# Tuning a minibinder against a DUF721 domain-containing protein

The surface this binder covers on its target, a DUF721 domain-containing protein, is a stretch of beta strands and their neighbouring loops. The strands offer leucines, aromatic rings and acidic glutamates, while the loops carry positively charged arginines. The 77-residue minibinder meets this surface with two helices and a loop.

Target sequence: MIATAWNNGKHNPSGAGYGLKLAPADRDAYFSKRWKSIILELPYRGHWVKVEINVAKKSFWDSRCRELINKDIGRWLIATRLAPWSKGRPPRIEIEPLGGRRFGVLGFAAR

Starting binder: NSEEKVERHARELLEKLKKAPPSEKPERMKETFFAMGHVIDRLASRGGNVSPEEKRRRAFRYFLIFMRLFFEFLEEQ

Predicted structure:
């Protein structure tokens, strides 16, 4: 699935206020309302960094938000030079479902 | 298919490397190889029940795809 990097507008260097926004179809197809969290695996310098993300939030299931939000996502975007970005040009991130509550980032995706 | 994804990610990574400032290219090249290693590792394990031997065979095949594109990139530099 393809996610769009998201920011609350401040591009905080701490990583706060960053996330990955999912298409409605991908949220509905790959996620369950019964889950509290998922594990997202981020590629970094030869390591798989595992990040637990709360998906029980009302905002994740809201029709407009659909965001995987965690400070470690923001730190990863900054560390890999994907953030900050120019207004209107957020990077697109390819995510592979790994089965169940596990998901892996493949990397940056071209449009 | 997985080979098409390998090639697409390789082209995207090499395009980003091409745009990097010259003083940063050595570090960005290392980052490119790490990122490609992660793509290959993930895609070589796809489908479940993949033996270590089958994974190694796929990874080698995918690595050769990347190396062909990388050498083409070097010739352009």
């Amino acid at each position: 699935m393809i996610a769009t990097a998201w920011n609350n507008g401040k591009h905080n260097p701490s990583g706060a206020g960053y996330g990955l926004k999912l298409a409605p179809a991908d949220r509905d197809a790959y996620f369950s309302k019964r889950w509290k969290s998922i594990i997202l695996e981020l590629p970094y310098r030869g390591h798989w960094v595992k990040v637990e993300i709360n998906v029980a939030k009302k905002s994740f299931w809201d029709s407009r938000c659909r965001e995987l939000i965690n400070k470690d996502i923001g730190r990863w975007l900054i560390a890999t030079r994907l953030a900050p970005w120019s207004k209107g040009r957020p990077p697109r991130i390819e995510i592979e479902p790994l089965g169940g509550r596990r998901f892996g980032v493949l990397g940056f995706a071209a449009r | 298919n997985s080979e098409e994804k390998v090639e697409r990610h390789a082209r995207e990574l090499l395009e980003k490397l091409k745009k990097a400032p010259p003083s940063e290219k050595p570090e960005r090249m290392k980052e490119t190889f790490f990122a490609m290693g992660h793509v290959i590792d993930r895609l070589a394990s796809r489908g479940g029940n993949v033996s270590p031997e089958e994974k190694r065979r796929r990874a080698f095949r995918y690595f050769l795809i990347f190396m062909r594109l990388f050498f083409e990139f070097l010739e352009e530099q």

All structures and outcomes here are computed, and none has been confirmed by experiment. Each design makes one or more swaps in the working design, meaning the best binder so far, and is compared with it.

1. Should F34Y be avoided? Result: Not necessarily; it is predicted to be neutral. On the binder's second helix, F34 rests against the target's loop residues R45 and G46. Tyrosine does the same, with no evident benefit from its added hydroxyl. The starting binder remains the working design.

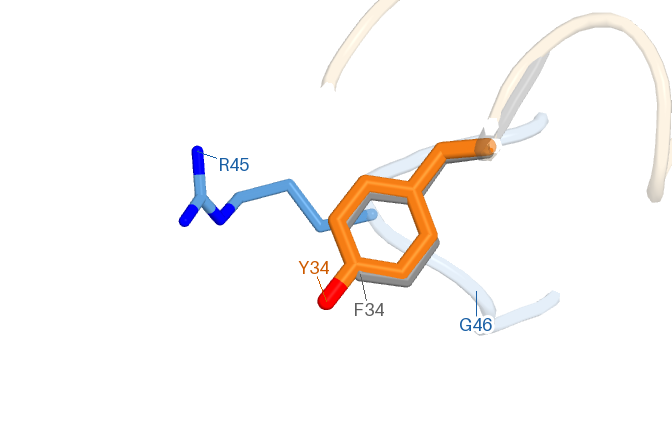
F34Y beside target R45 and G46, with the old side chain in gray, the new one in orange and target residues in blue. The close-ups each come from a single predicted structure, whose polar contacts are dashed; the description keeps to bonds found in a majority of the models.

2. How would you describe the impact of H38R on binding? Result: Strongly negative, by the prediction. The binder's H38, on the second helix, nestles against target P43, G46, H47 and W48 and hydrogen bonds to the backbone of G46 and H47. With arginine, the binder cannot be placed reliably, perhaps because the long side chain does not fit this niche. H38 stays.

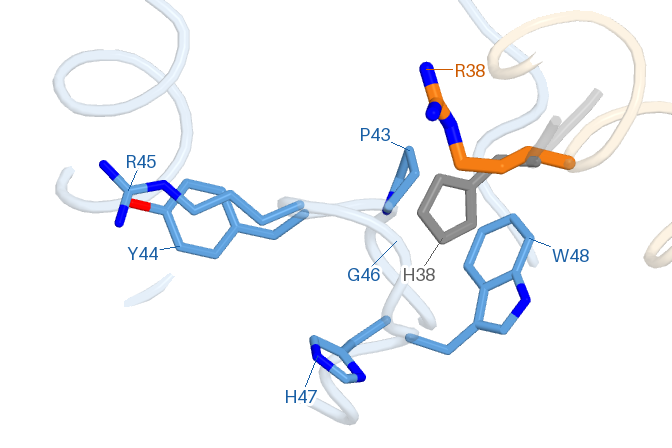
H38R with the target stretch from P43 to W48.

3. With R28K, would the binder hold the target more firmly? Result: No, less firmly in the model. The binder's R28, on the second helix, lies against target R81 despite their shared charge. Lysine loses that contact, and binder H38 loses its hydrogen bond to the target's H47 backbone. Arginines can stack their flat ends, which may be what lysine fails to replace. R28 stays.

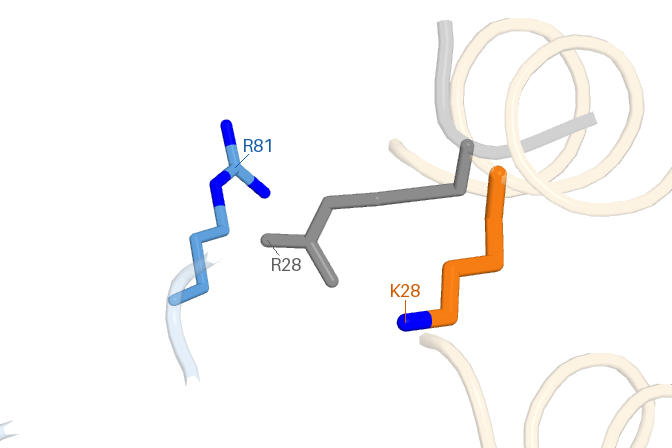
R28K beside target R81.

4. Is it true that H38I leaves binding unaffected? Result: No, predicted binding drops sharply. Isoleucine's side chain cannot make histidine's hydrogen bonds to the target backbone, and its branched shape may crowd the turn around target G46. No trustworthy bound structure emerges, and the swap is dropped.

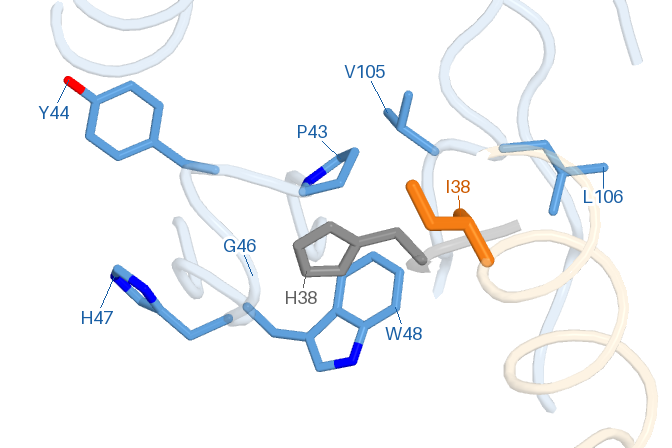
H38I among target P43, Y44, G46, H47, W48 and L106.

5. Should E31Y be avoided? Result: Yes, computed binding falls a long way. The binder's E31, on the second helix, forms a salt bridge with target R81, and with tyrosine the binder's placement becomes uncertain. The lost charge, the added bulk or both could be responsible. E31 stays.

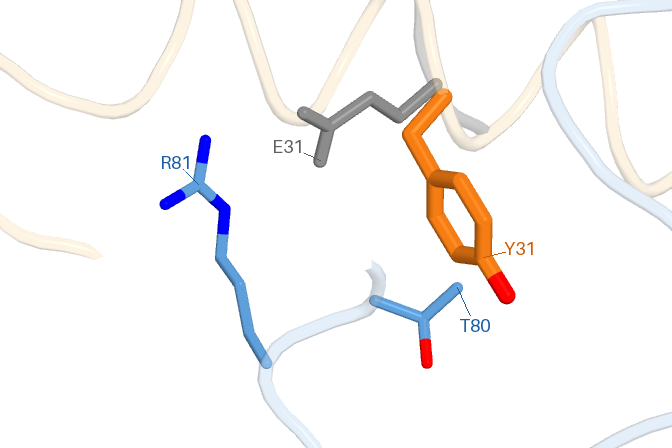
E31Y laid onto the earlier design's pose, near target T80 and R81.

6. How would you describe the impact of H9Q? Result: Negligible, as modelled. On the first helix, binder H9 hydrogen bonds to target E94 and lies against L106 and G107. Glutamine preserves those interactions and adds a hydrogen bond to the target's F108 backbone. Elsewhere, binder V39 reaches target L106 while binder E12 slips off target A109. The changes seem to even out, and H9 stays.

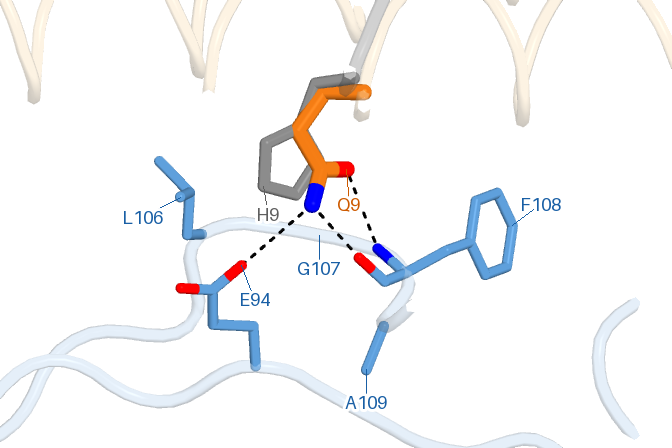
H9Q with target E94 and L106 through A109.

7. Would E31K+F34N give the binder a firmer hold? Result: No, a far weaker one is predicted. Lysine puts a positive charge where binder E31 pairs with target R81, and asparagine removes the ring that covers target R45 and G46. The model finds no dependable arrangement, and either swap could be the cause. Neither is kept.

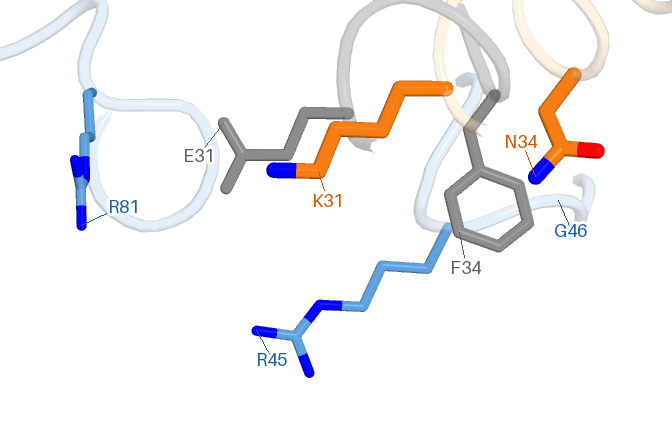
E31K+F34N near target R45, G46 and R81.

8. Is it true that E12F leaves binding unaffected? Result: Yes, essentially, in the prediction. The binder's E12, on the first helix, touches target A109 and A110 and hydrogen bonds to the A110 backbone. Phenylalanine gives up that bond but extends to target F108, while binder V39 gains contact with target L106. It looks like an even trade, and the working design is unchanged.

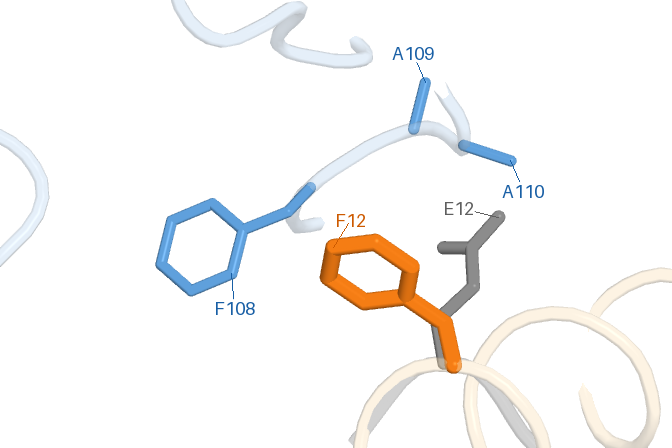
E12F against target F108, A109 and A110.

9. Should F34M+R46E be avoided? Result: Yes, predicted binding drops steeply. R46, in a binder loop, forms a salt bridge with target E96, so glutamate there could turn attraction into repulsion. Methionine also replaces the flat ring beside target R45 and G46. The complex is too uncertain to interpret, the effects cannot be separated, and both swaps are discarded.

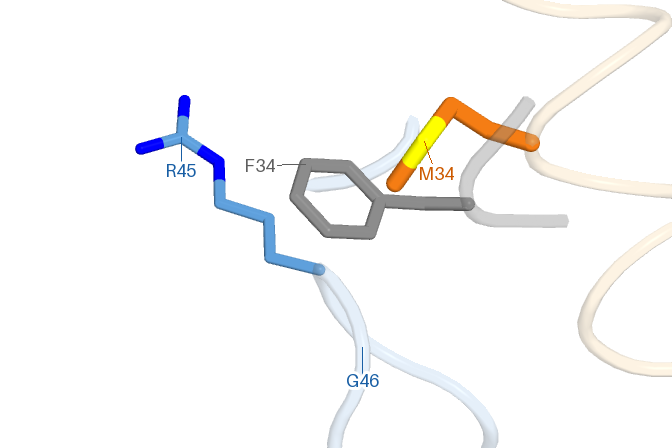
F34M beside target R45 and G46.

10. What impact does D41V have on binding? Result: Next to none, by the computation. On the second helix, binder D41 hydrogen bonds to target W48. Valine makes no lasting contact with the target, and binder E12 loses touch with target A109. The hydrogen bond appears dispensable, but with nothing gained, D41 stays.

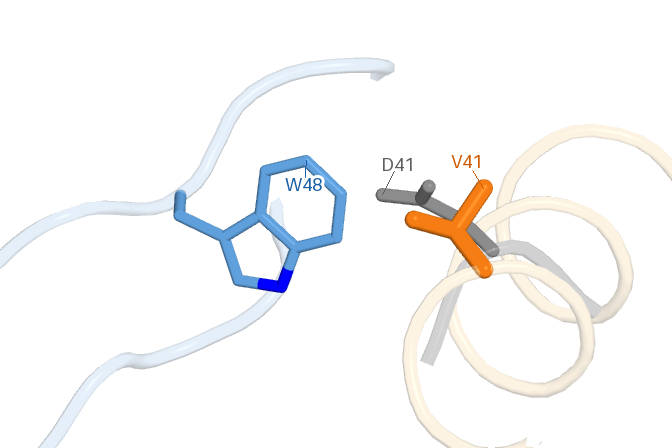
D41V beside target W48.

11. With H38S, would the binder hold on more firmly? Result: No, about as firmly as before in the model. Of histidine's contacts, serine keeps only target W48, while binder K5 settles against target E94. The backbone hydrogen bonds therefore seem optional, suggesting that arginine and isoleucine suffer from a poor fit that small serine avoids. H38 stays.

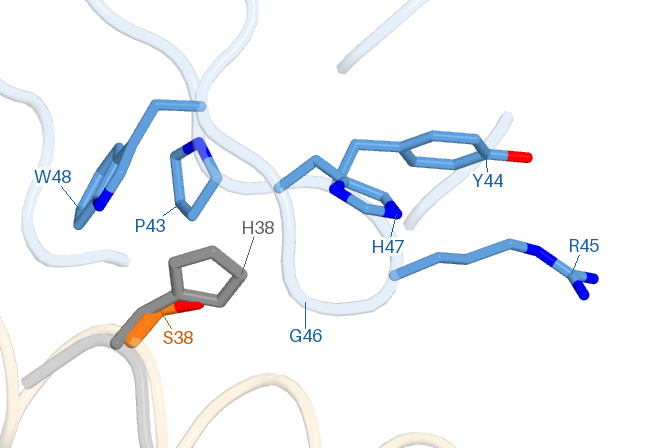
H38S with target residues P43 through W48.

12. Is it true that K5A+R28K makes no difference? Result: No, binding is expected to fall sharply. Alanine removes the salt bridge from binder K5, on the first helix, to target E94, and the binder no longer docks convincingly. R28K is harmful alone, so the deeper drop suggests an added cost from K5A. Neither is kept.

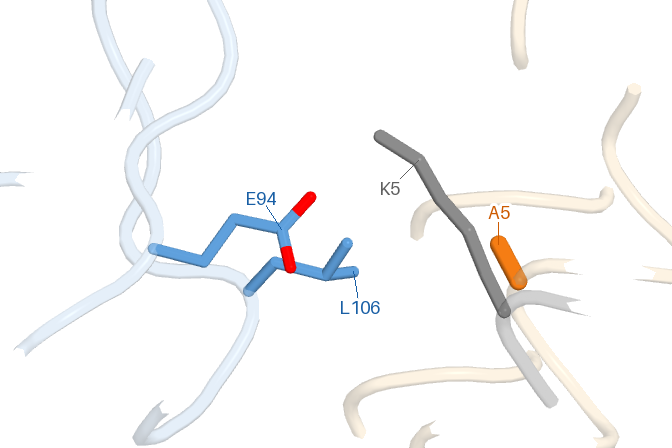
K5A near target E94 and L106.

13. Should E12A be avoided? Result: No, it greatly boosts predicted binding. Alanine gives up glutamate's contacts with target A109 and A110 and sits against target F108. Binder K16 also gains contact with target R81 and a hydrogen bond to the target's T80 backbone. Since bulky phenylalanine is neutral here, small size may be what lets the helix settle better. E12A joins the working design.

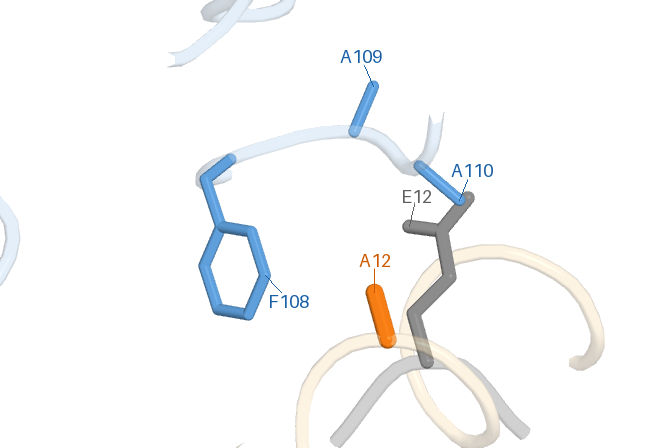
E12A beside target F108, A109 and A110.

14. How would you describe the impact of H9R? Result: Very negative, as computed. In the working design, binder H9 hydrogen bonds to target E94 and the F108 backbone while lying against L106 and G107. Arginine might seem a natural partner for a glutamate, yet it leaves the binding mode unresolved. With glutamine tolerated, the likely trouble is length or charge in a snug site. H9 stays.

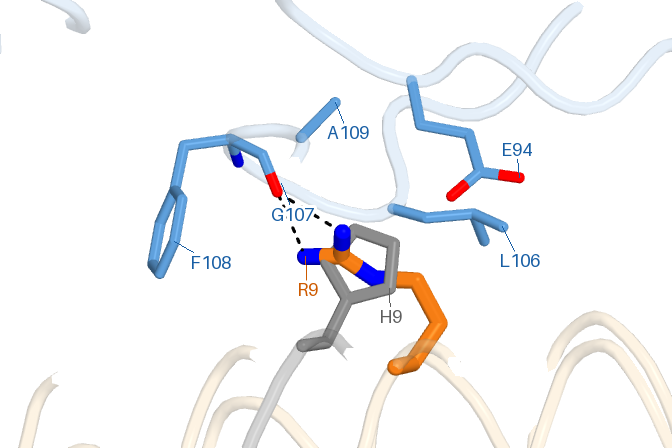
H9R with target E94, L106, G107, F108 and A109.

15. Would R42M tighten the binder's hold? Result: No, the modelled hold is much weaker. On the second helix, binder R42 lies across target W48, L98 and L106 and forms a salt bridge with target E41, despite the target's nearby R102. Methionine keeps the greasy contacts and adds target E96 and G104, but loses the bridge. Binder K5, H9 and K16 also lose polar links to target E94, F108 and T80, respectively. Extra packing apparently cannot cover these losses, so R42 stays.

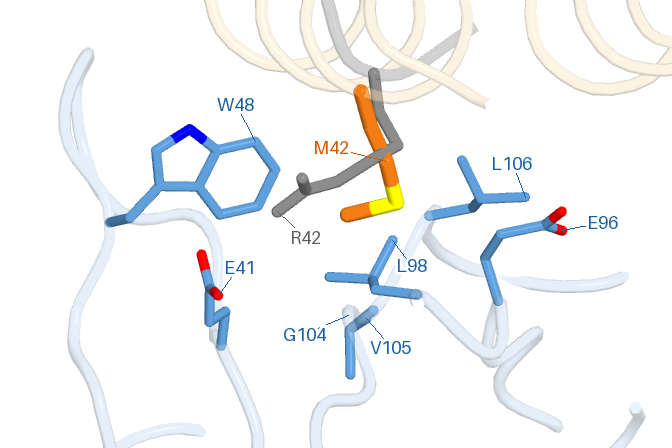
R42M among target E41, W48, E96, L98, G104 and L106.

16. Is it true that D41I leaves binding unaffected? Result: Yes, the prediction hardly moves. Isoleucine exchanges aspartate's hydrogen bond to target W48 for nonpolar contact with the same residue. As with valine, the position seems forgiving, and the swap is not carried forward.

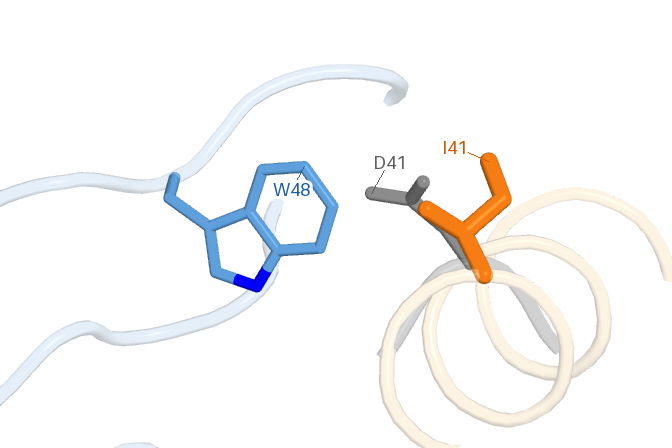
D41I beside target W48.

17. Should K30V+F34Y be avoided? Result: No, it improves predicted binding. On the second helix, binder K30 has no consistent target contact, and valine only grazes target R45. Binder Y34 covers target R45 and G46 just as phenylalanine does. F34Y alone is neutral in the starting binder, but K30V is never tried alone, and the contacts do not explain the gain. Both swaps join the working design.

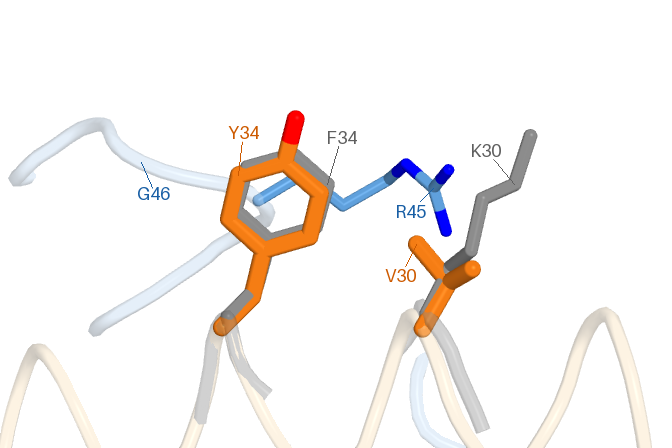
K30V+F34Y near target R45 and G46.

18. How would you describe the impact of D41E? Result: Negligible, according to the model. The longer acid keeps the hydrogen bond to target W48 and also leans against it. The extra contact brings no clear benefit, so the binder keeps D41.

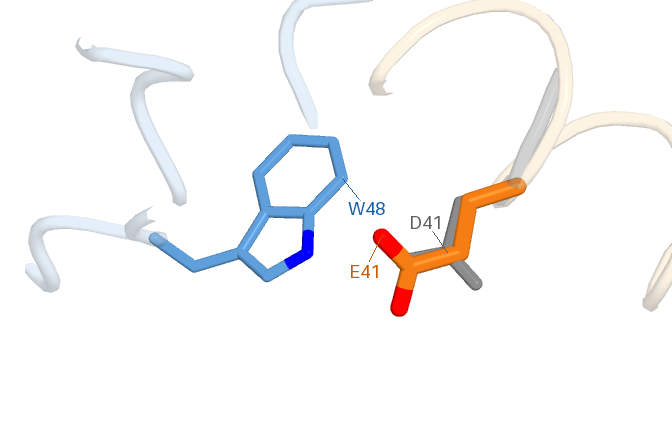
D41E beside target W48.

19. With K16E, would the binder hold the target more firmly? Result: Yes, a firmer hold is predicted. On the first helix, binder K16 touches target R81, L82 and F108 and hydrogen bonds to the T80 backbone. Glutamate keeps only F108 from that set and forms a salt bridge with target R111. Binder E24 also pairs with target R81, and binder H9 reaches target A109. An acid plausibly suits this arginine-rich area better than lysine does. K16E is kept.

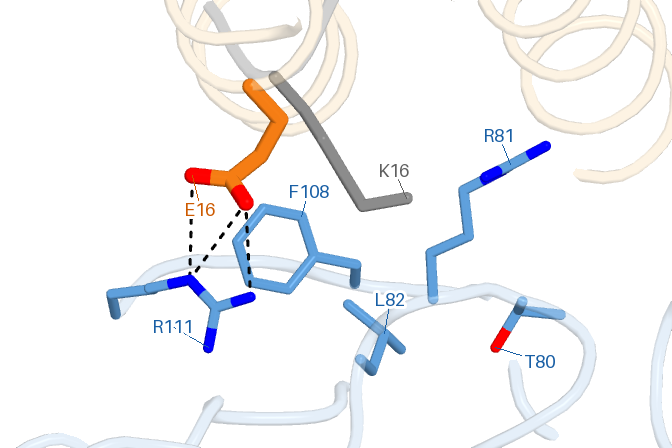
K16E with target T80, R81, L82, F108 and R111.

The best design overall carries E12A+K16E+K30V+F34Y. It is predicted to bind far better than the starting binder, and its interface is modelled with confidence.

Final binder: NSEEKVERHARALLEELKKAPPSEKPERMVETFYAMGHVIDRLASRGGNVSPEEKRRRAFRYFLIFMRLFFEFLEEQ

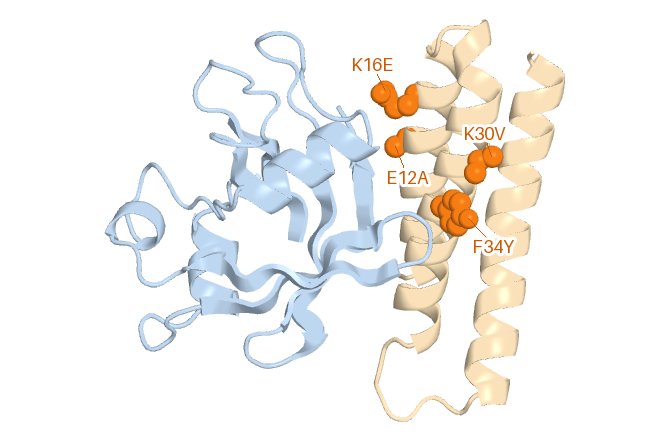
The whole final complex, with the target in pale blue, the binder in pale orange and the side chains that differ from the start as orange spheres.

## What this target wants from a binder

The predictions favor matching charge patch by patch. On the strands, binder K5 and R8 pair with target E94, binder R42 with target E41, and binder R46 with target E96. On the loops, the binder's glutamates at 24, 27 and 31 gather around target R81, binder E31 also reaches target R45, and binder E16 meets target R111. Binder R28 is an exception, lying against target R81 and faring better than lysine.

They also favor a close fit: small alanine at binder position 12, histidine or glutamine at 9, and histidine or serine at 38. Either phenylalanine or tyrosine serves at 34, with the gain coming when tyrosine is combined with valine at 30. Binder position 41 accepts acidic and nonpolar side chains alike.

The predictions argue against arginine at binder positions 9 and 38, isoleucine at 38, tyrosine at 31 and methionine at 42. Removing or reversing the charge at 5, 31 or 46 also looks risky in the paired swaps, although a second change accompanies each one.